The target is the flagellar basal body rod protein FlgB from Planctomycetota, possibly a single domain of it, and the binder is a nanobody.

Target sequence, numbered from 1 along the chain shown: MLNRLFGAGSLSALETMLRFSTERQRVIATNLANVDTRGYRARDLSEGDFRRALDGAFAGRGVPGAFDVREAEDAGALKPGGNNVDLESETAKMVRNGLLHGTAATLLAHQFSLLREAVAGHVIS

Starting nanobody, numbered sequentially rather than by an antibody scheme: QVQLVESGGGVVQPGRSLRLSCAASGSSFRINTMGWYRQAPGKQRELVASILNYGGITNYADSVKGRFTISRDNSKNTMYLQMNSLKPEDTAVYYCYAIAYRIIGPGTVDVYRYWGQGTQVTVSS

Predicted structure:
């Protein structure tokens, strides 16, 4: 994965990571907000869909506009009242997803800095 | 431990505004999410609004969208709910809610859920 981020299609892949992580954070936020809502079922994005989108970005197929939101495959046990939000699991996902977002943002900023220097004709190095 | 203290409730006429505040205090903690639930007599507790600390992602119940605005002052660990165009249906006890966490290992968190004691909002002539 990291090797490909410095080759062809790297900007599209980084944008895909940012879009996925941004959308996932919204979904996780909604799950956390509804931890005590009767009948609420946790939602998530698909990591399989993410992997396919990354493969597409590296192949030059561009960045998806949106990712499908589905019932979470790793949701907690169904609580009395029909809610299946597992607070520890959702918080851990939030932390990991925040790391993904921050890494992608940092690498993308670095790539734009390199491109800006090359376009401006400055000595790179 | 985190302690949540609500304020700003009261009795108002329909169409008027109130601003609720929730101050979080206690020992060192990371707050993931803060928000408001409400419970009218004979009804189940329902989500009103929430705000995720990272990114400021907000969620609102459909019944309050466009009328209520949640915001947070991170420097004071205080959350606000601006309630405009109040209706008799908004009459309820409003509870401040927080999810806090600590990182205890790689990919592992402890999560703590806190509730305030509630503040009454009554909308009537």
């Amino acid at each position: 994965m990291l090797n490909r981020l410095f080759g062809a299609g790297s900007l599209s892949a980084l944008e895909t990571m940012l879009r996925f992580s941004t959308e996932r954070q919204r979904v996780i936020a909604t799950n956390l907000a509804n931890v005590d809502t009767r009948g609420y079922r946790a939602r998530d994005l698909s990591e399989g869909d993410f992997r396919r989108a990354l493969d597409g970005a590296f192949a030059g197929r561009g960045v998806p506009g949106a990712f499908d939101v589905r019932e979470a495959e790793d949701a907690g046990a169904l609580k009395p009242g029909g809610n299946n939000v597992d607070l520890e699991s959702e918080t851990a996902k939030m932390v990991r997803n925040g790391l993904l977002h921050g890494t992608a943002a940092t690498l993308l900023a670095h790539q734009f800095s390199l491109l800006r220097e090359a376009v401006a004709g400055h000595v790179i190095s | 431990q985190v302690q949540l203290v609500e304020s700003g409730g009261g009795v108002v006429q329909p169409g008027r505004s109130l601003r609720l505040s929730c101050a979080a205090s206690g020992s060192s903690f990371r707050i993931n999410t803060m928000g408001w639930y409400r419970q009218a007599p004979g009804k189940q507790r329902e989500l009103v609004a929430s705000i995720l600390n990272y990114g400021g992602i907000t969620n609102y119940a459909d019944s309050v969208k466009g009328r209520f605005t949640i915001s947070r002052d991170n420097s004071k660990n205080t959350m606000y709910l601006q309630m405009n165009s109040l209706k008799p249906e908004d009459t309820a006890v409003y509870y401040c809610y927080a999810i806090a966490y600590r990182i205890i290992g790689p990919g592992t968190v402890d999560v703590y859920r806190y509730w305030g004691q509630g503040t009454q909002v009554t909308v009537s002539s």

Everything said here about binding, structures and outcomes alike, comes from computed predictions and not from measurement.

The first candidate carries three mutations in CDR3: Tyr101 to Phe, Gly107 to Leu and Arg113 to Asp. By the model it is far less likely to bind than the starting design, which stays as the reference. In the reference, binder Tyr101 packs against Thr91, Met94 and Val95 on a target helix, Gly107 lightly touches target Ala92 and Arg96, and Arg113 forms a salt bridge with target Asp36, in a loop. The candidate has no placement the model trusts, so its new contacts cannot be read. One likely contributor is charge: Asp113 would put a negative side chain where a positive one had met Asp36. The three changes came together, so none can be blamed alone.

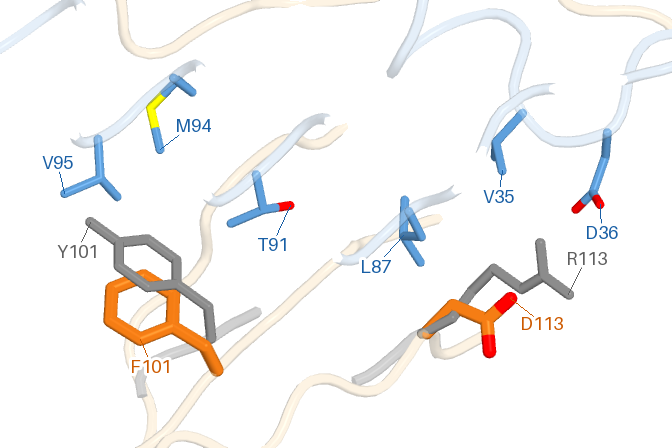
Tyr101 to Phe and Arg113 to Asp, with the candidate laid onto the reference pose; the old side chains are gray, the new ones orange, and target residues Val35, Asp36, Leu87, Thr91, Met94 and Val95 blue. The close-ups each come from a single predicted structure, whose polar contacts are dashed; the description keeps to bonds found in a majority of the models.

The second candidate exchanges two hydrophobic residues of CDR2: Leu52 to Ile and Ile57 to Leu. It too is predicted to bind far less well, and the reference is unchanged. Binder Leu52 packs on target Gln25 and Ala29, while binder Ile57 covers Gln25, Arg26 and Ala29, so the two side chains share one patch of helix. Both mutations keep the side chain greasy and the same size, altering only where it branches. The model again offers no reliable pose, and the contacts do not explain why so modest a change should cost so much.

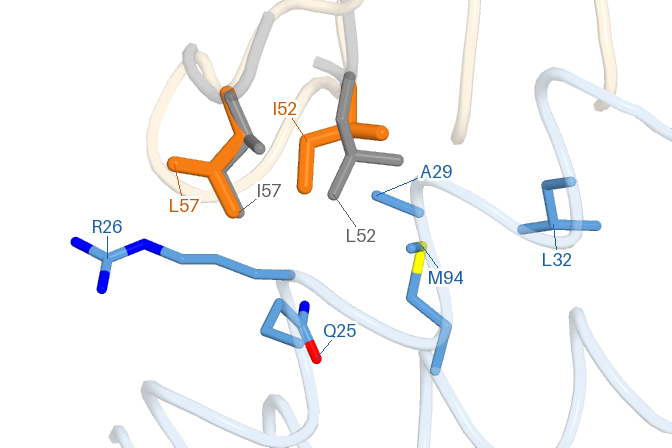
Leu52 to Ile and Ile57 to Leu, shown with target residues Gln25, Arg26, Ala29, Leu32 and Met94.

Next come three more CDR3 mutations: Tyr97 to Lys, Ile99 to Tyr and Arg113 to His. This candidate is far less likely to bind, by the model, and is set aside. In the reference, Tyr97 only grazes target Leu32, Ile99 packs on target Leu32 and Leu87, and Arg113 holds its salt bridge with target Asp36. No dependable pose emerges to show what replaces these contacts. Histidine is mostly uncharged at neutral pH, so a weaker attraction to Asp36 may be part of the loss, though the changes at 97 and 99 are not separated from it.

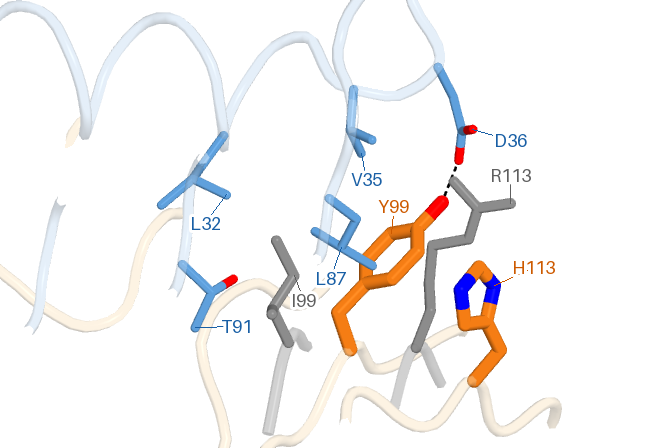
Ile99 to Tyr and Arg113 to His, shown with target residues Leu32, Val35, Asp36, Leu87 and Thr91.

Another candidate introduces two acidic residues, Ser28 to Asp in CDR1 and Thr108 to Glu in CDR3. The model predicts weaker binding, a plain loss rather than a drastic one, and the reference stands. Neither Ser28 nor Thr108 has a lasting contact with the target, and neither do Asp28 and Glu108. The contacts therefore give no explanation, and the pair leaves open which mutation matters.

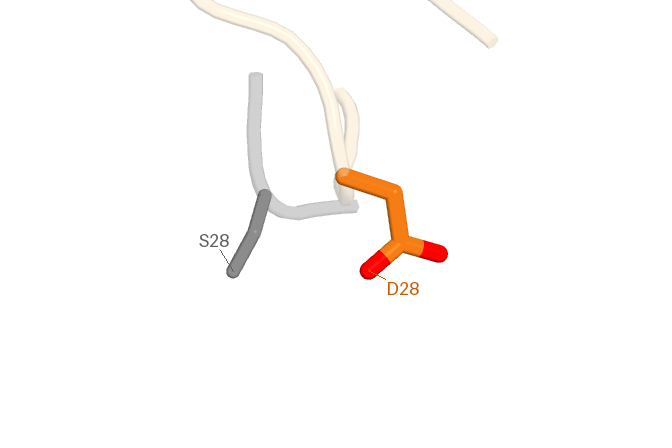
Ser28 to Asp, with the old binder laid onto the new pose; no target residue lies close enough to be drawn.

A single mutation follows in CDR1, Thr33 to Leu. This candidate is more likely to bind, by the model, and becomes the new reference. Binder Thr33 had only brushed target Leu32; Leu33 packs firmly on target Leu32 and Ala33. Because nothing else changed, the gain belongs to this mutation. The probable reason is that a larger, wholly hydrophobic side chain suits these two nonpolar neighbors better than a small, partly polar one.

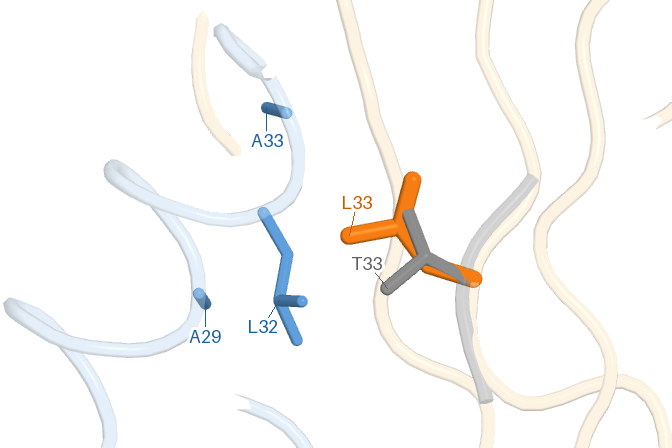
Thr33 to Leu, shown with target residues Ala29, Leu32 and Ala33.

With Leu33 in place, a candidate combines Gly107 to Leu, Val109 to Ile and Val111 to Ala, all in CDR3. Its predicted binding is about level with the reference, so it is not carried forward. Leu107 loses the light touch that Gly107 had on target Ala92 and Arg96. Ile109 still packs on target Thr91 and Ala92 but gives up Glu88, and Ala111 keeps all three of valine's partners: Leu87, Glu88 and Thr91. The largely preserved contacts fit the level result, although small opposing effects could be hidden within the trio.

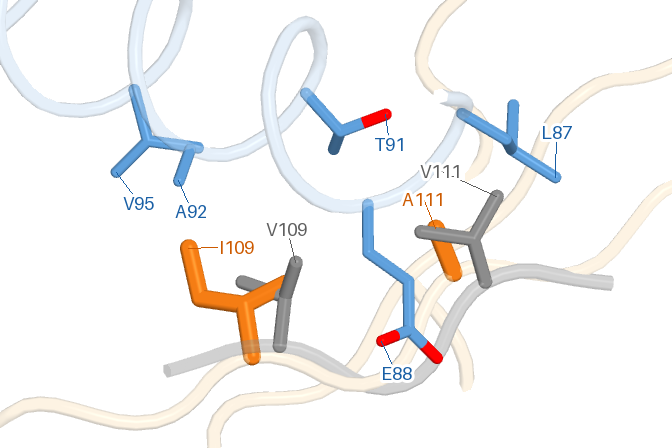
Val111 to Ala and Val109 to Ile, shown with target residues Leu87, Glu88, Thr91, Ala92 and Val95.

The following candidate changes Tyr97 to Val, Tyr101 to Leu and Gly107 to Glu, again in CDR3. Binding is predicted to weaken greatly, and the reference is kept. There, binder Tyr97 packs on target Val35 and hydrogen-bonds to Asp36, Tyr101 packs on target Thr91 and Val95, and Gly107 makes slight contact with Ala92 and Arg96. The candidate's pose is too uncertain to compare. Valine's side chain cannot form the hydrogen bond that Tyr97 made, which may be one cost, but three simultaneous changes prevent any firm assignment.

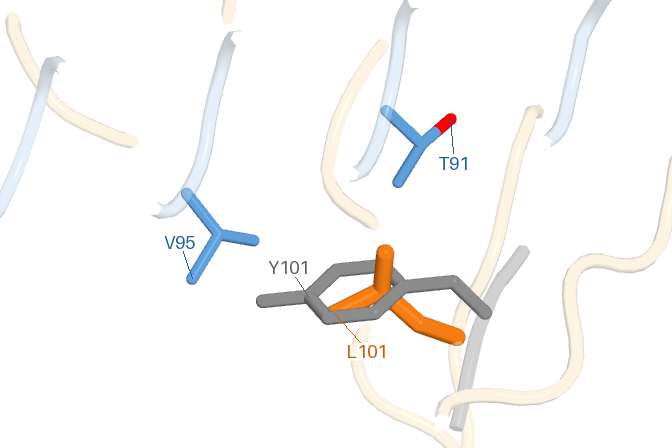
Tyr101 to Leu, shown with target residues Thr91 and Val95.

Back in CDR2, a candidate carries Leu52 to Gly and Ile57 to Thr. It is less likely to bind, by the model, a plain setback, and is dropped. Leu52 had packed on target Gln25, Ala29 and Met94; Gly52 has no steady contact at all. Thr57 leaves Gln25 and Arg26 and rests on Ala29 and Thr30. Elsewhere, binder Tyr54 gains target Gln25 and binder Ile103 gains Val95, while binder Gln44 loses target Arg38 and Tyr97 loses Val35. The likeliest reading is that the gains do not make up for the hydrophobic surface removed, chiefly at position 52, where glycine has no side chain to offer.

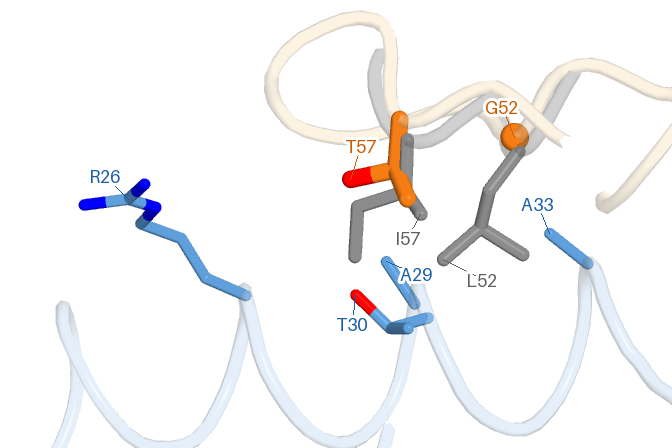
Ile57 to Thr and Leu52 to Gly, with the old binder laid onto the new pose, shown with target residues Arg26, Ala29, Thr30 and Ala33.

A further candidate pairs Asn32 to Ala in CDR1 with Asn59 to Val in CDR2. The model predicts stronger binding, and both mutations pass into the reference. Ala32 still packs on target Met94, as Asn32 did. At position 59, the asparagine's hydrogen bond to target Thr30 disappears, and valine packs on target Ala29 and Ala33 instead. Binder Ser50 also gains contact with Ala33. Nonpolar side chains facing methionine and alanines are a reasonable explanation, but the two mutations share the credit.

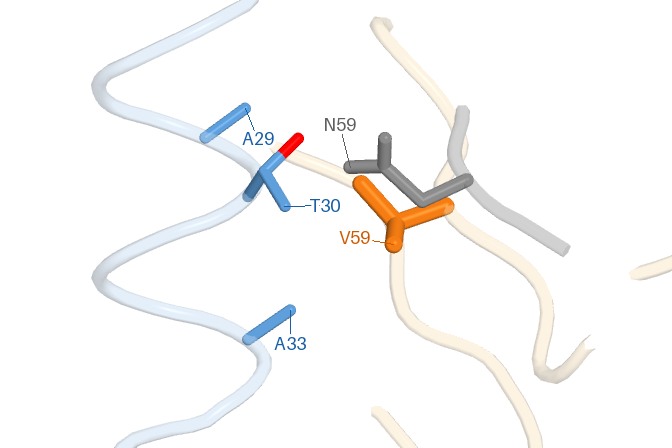
Asn59 to Val, shown with target residues Ala29, Thr30 and Ala33.

Now Leu33, itself a product of an earlier mutation, is changed to Met. The candidate is predicted to bind about as well as the reference, which remains in place. Met33 keeps leucine's packing on target Leu32 and Ala33 and adds Ala29. Both side chains are sizeable and hydrophobic, which probably explains why they are nearly interchangeable here; the extra contact brings no clear predicted benefit.

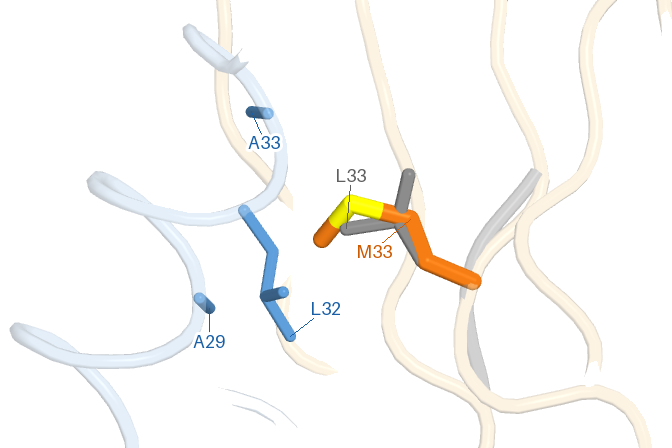
Leu33 to Met, shown with target residues Ala29, Leu32 and Ala33.

Three mutations are then made together: Leu33 to Asn in CDR1, and Val111 to Met and Arg113 to Ile in CDR3. By the model, this candidate is far less likely to bind, and nothing is carried forward. In the reference, Leu33 packs on target Leu32 and Ala33, Val111 on target Leu87, Glu88 and Thr91, and Arg113 on target Val35 and Leu87. The replacement contacts cannot be read from so uncertain a pose. Asparagine puts a polar group against a nonpolar patch, a plausible part of the loss, but the other two mutations may matter as much or more.

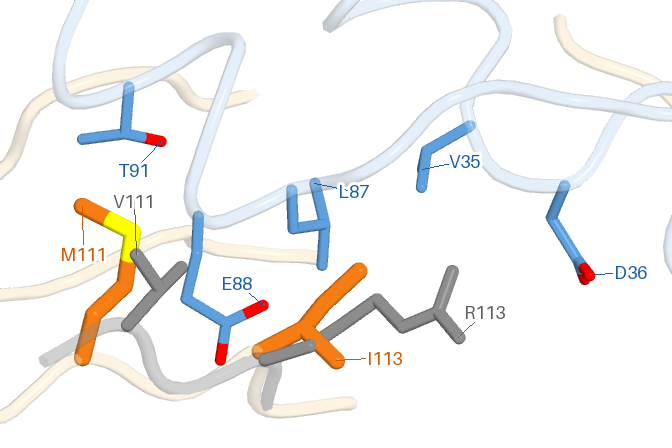
Val111 to Met and Arg113 to Ile, with the candidate laid onto the reference pose, shown with target residues Val35, Asp36, Leu87, Glu88 and Thr91.

One candidate changes only Ser50, in CDR2, to Phe. Binding is predicted to be far weaker, so Ser50 stays. The small serine packs on target Ala33. Phe50 reaches target Leu32, Val35 and Leu87, but the whole binder settles in a different pose. The side chain is probably too bulky for the original arrangement, so its added hydrophobic contacts come at the expense of that arrangement.

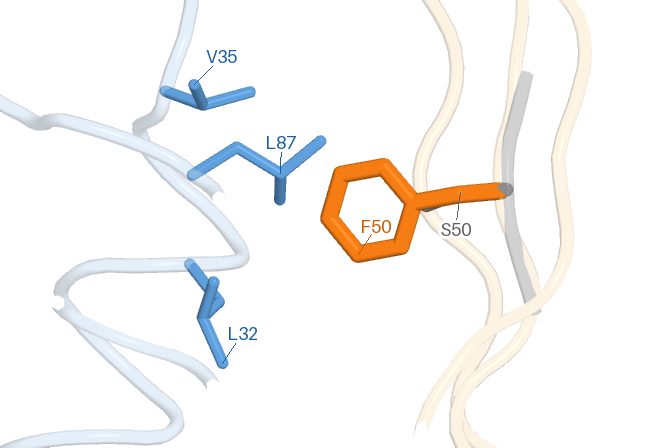
Ser50 to Phe, with the old binder laid onto the new pose, shown with target residues Leu32, Val35 and Leu87.

At position 107 in CDR3, Gly is changed to Asp, with no other mutation. The predicted binding is essentially unchanged, and the reference keeps its glycine. Gly107 barely reaches target Ala92, whereas Asp107 forms a salt bridge with target Arg96. The opposite charges explain the new contact, but not why it brings no predicted advantage.

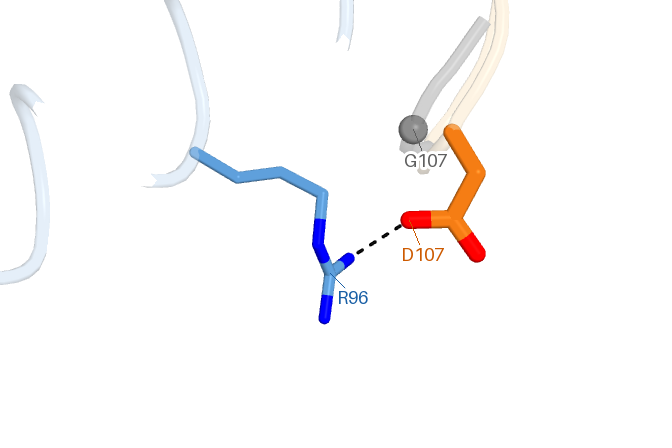
Gly107 to Asp, shown with target residue Arg96.

The next candidate puts leucine at two positions, Ile57 to Leu in CDR2 and Tyr101 to Leu in CDR3. It is far less likely to bind, by the model, and is rejected. Leu57 keeps target Gln25 and Arg26 but loses Ala29. Leu101 keeps only Thr91, where Tyr101 had also covered target Met94 and Val95. The loss spreads: binder Ala32 gives up Met94, Leu33 gives up Ala33, and Val109 gives up Thr91. Leucine is smaller than tyrosine and lacks its aromatic ring, which may account for the shrunken contact at 101, though the pair does not show how the cost divides.

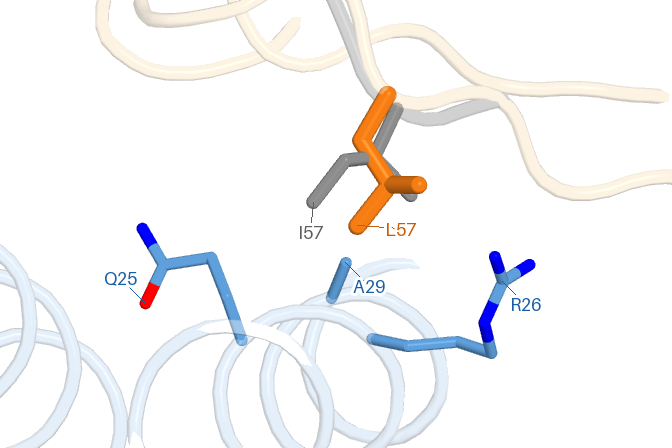
Ile57 to Leu, shown with target residues Gln25, Arg26 and Ala29.

A candidate with Gly55 to Leu and Val59 to Asn in CDR2, and Asp110 to Ser in CDR3, comes next. It is predicted to match the reference, neither better nor worse, and is not adopted. Leu55 gains packing on target His101, which glycine did not touch, and binder Tyr54 gains both Gln25 and His101. In exchange, Asn59 only skims target Thr30 and Ala33, and Ser50 loses Ala33. Position 110 has no steady target contact before or after. Gains and losses together fit a level result.

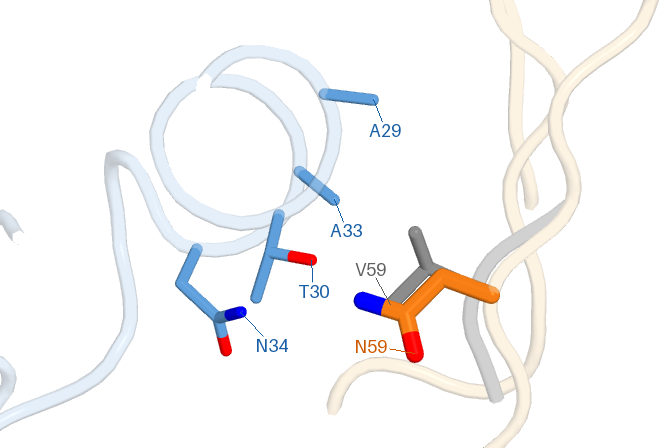
Val59 to Asn, shown with target residues Ala29, Thr30, Ala33 and Asn34.

Another combination keeps Gly55 and carries Val59 to Asn, Ile99 to Leu and Asp110 to Ser. This candidate is more likely to bind, by the model, and all three mutations enter the reference. Asn59 hydrogen-bonds to target Thr30 and packs on Ala33. Leu99 keeps target Leu87 but gives up Leu32, and Ser110 remains clear of the target. Binder Tyr37, in the framework, exchanges hydrogen bonds to the backbone of target Ala33 and Asp36 for one to Asp36 itself; Tyr54 gains His101, and Leu33 loses Ala33. The preceding candidate shared two of these mutations without gaining, but it also carried Leu55, so the improvement cannot be pinned on Leu99.

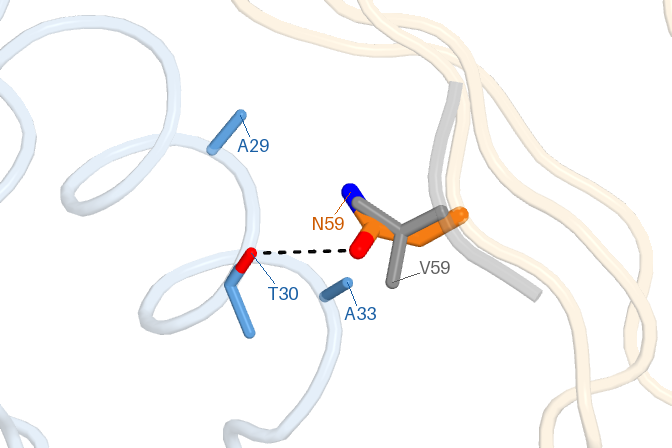
Val59 to Asn, shown with target residues Ala29, Thr30 and Ala33.

Against this reference, a candidate pairs Ser50 to Asn in CDR2 with Gly107 to Val in CDR3. The model rates it far less likely to bind, and the reference stands. Ser50's light contact with target Ala33 becomes an equally light one with Leu87, and Val107 moves from the neighborhood of Ala92 and Arg96 to graze target Leu99 and Leu100. The binder as a whole adopts a different pose. Asparagine is larger than serine, so crowding at position 50 is a possible cause, but the partner mutation keeps this uncertain.

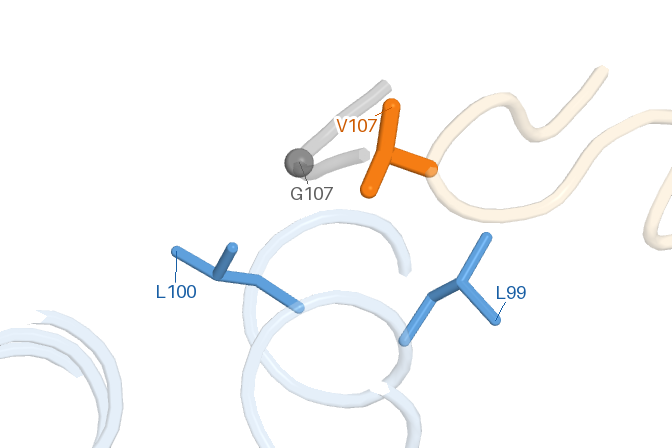
Gly107 to Val, with the old binder laid onto the new pose, shown with target residues Leu99 and Leu100.

The best design overall is therefore the reference that carries Ala32, Leu33, Leu99 and Ser110, with Asn59 restored to its starting identity. It is predicted to be far more likely to bind than the starting nanobody, in a pose the model holds with confidence.

Best design: QVQLVESGGGVVQPGRSLRLSCAASGSSFRIALMGWYRQAPGKQRELVASILNYGGITNYADSVKGRFTISRDNSKNTMYLQMNSLKPEDTAVYYCYALAYRIIGPGTVSVYRYWGQGTQVTVSS

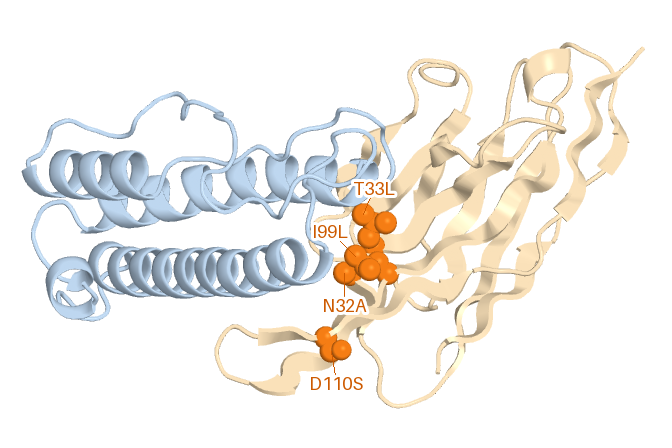
The whole final complex, with the target pale blue, the binder pale orange, and the side chains that differ from the starting design as orange spheres.

What the predictions favor against this target is a mostly hydrophobic binder surface with a few well-placed polar contacts. Position 33 wants a sizeable nonpolar side chain: leucine clearly beat threonine, and methionine matched it. Position 32 accepts a small alanine against target Met94. In CDR2, Leu52 and Ile57 cover Gln25, Arg26 and Ala29, and every change tried there lowered the prediction, though never one at a time. Position 50 should stay small, since phenylalanine alone shifted the pose. Position 59 tolerates either valine packing or asparagine hydrogen bonding.

In CDR3, Tyr101 lies along Thr91, Met94 and Val95, and neither phenylalanine nor leucine appeared in a successful candidate. Arg113 is best kept to face Asp36; aspartate, histidine and isoleucine all featured in large losses, always with other mutations. Leucine is acceptable at 99, and 109 and 111 are suited to modest aliphatic side chains beside Thr91. Tyr54 adds contacts with Gln25, Gly98 and His101 in the final model. Position 107 offers little: leucine in a group and aspartate alone left the prediction level. The main things to avoid are bulk at position 50, loss of the side chain at 52, and, more tentatively, new acidic residues at 28 and 108, where the contacts give no reason for the loss.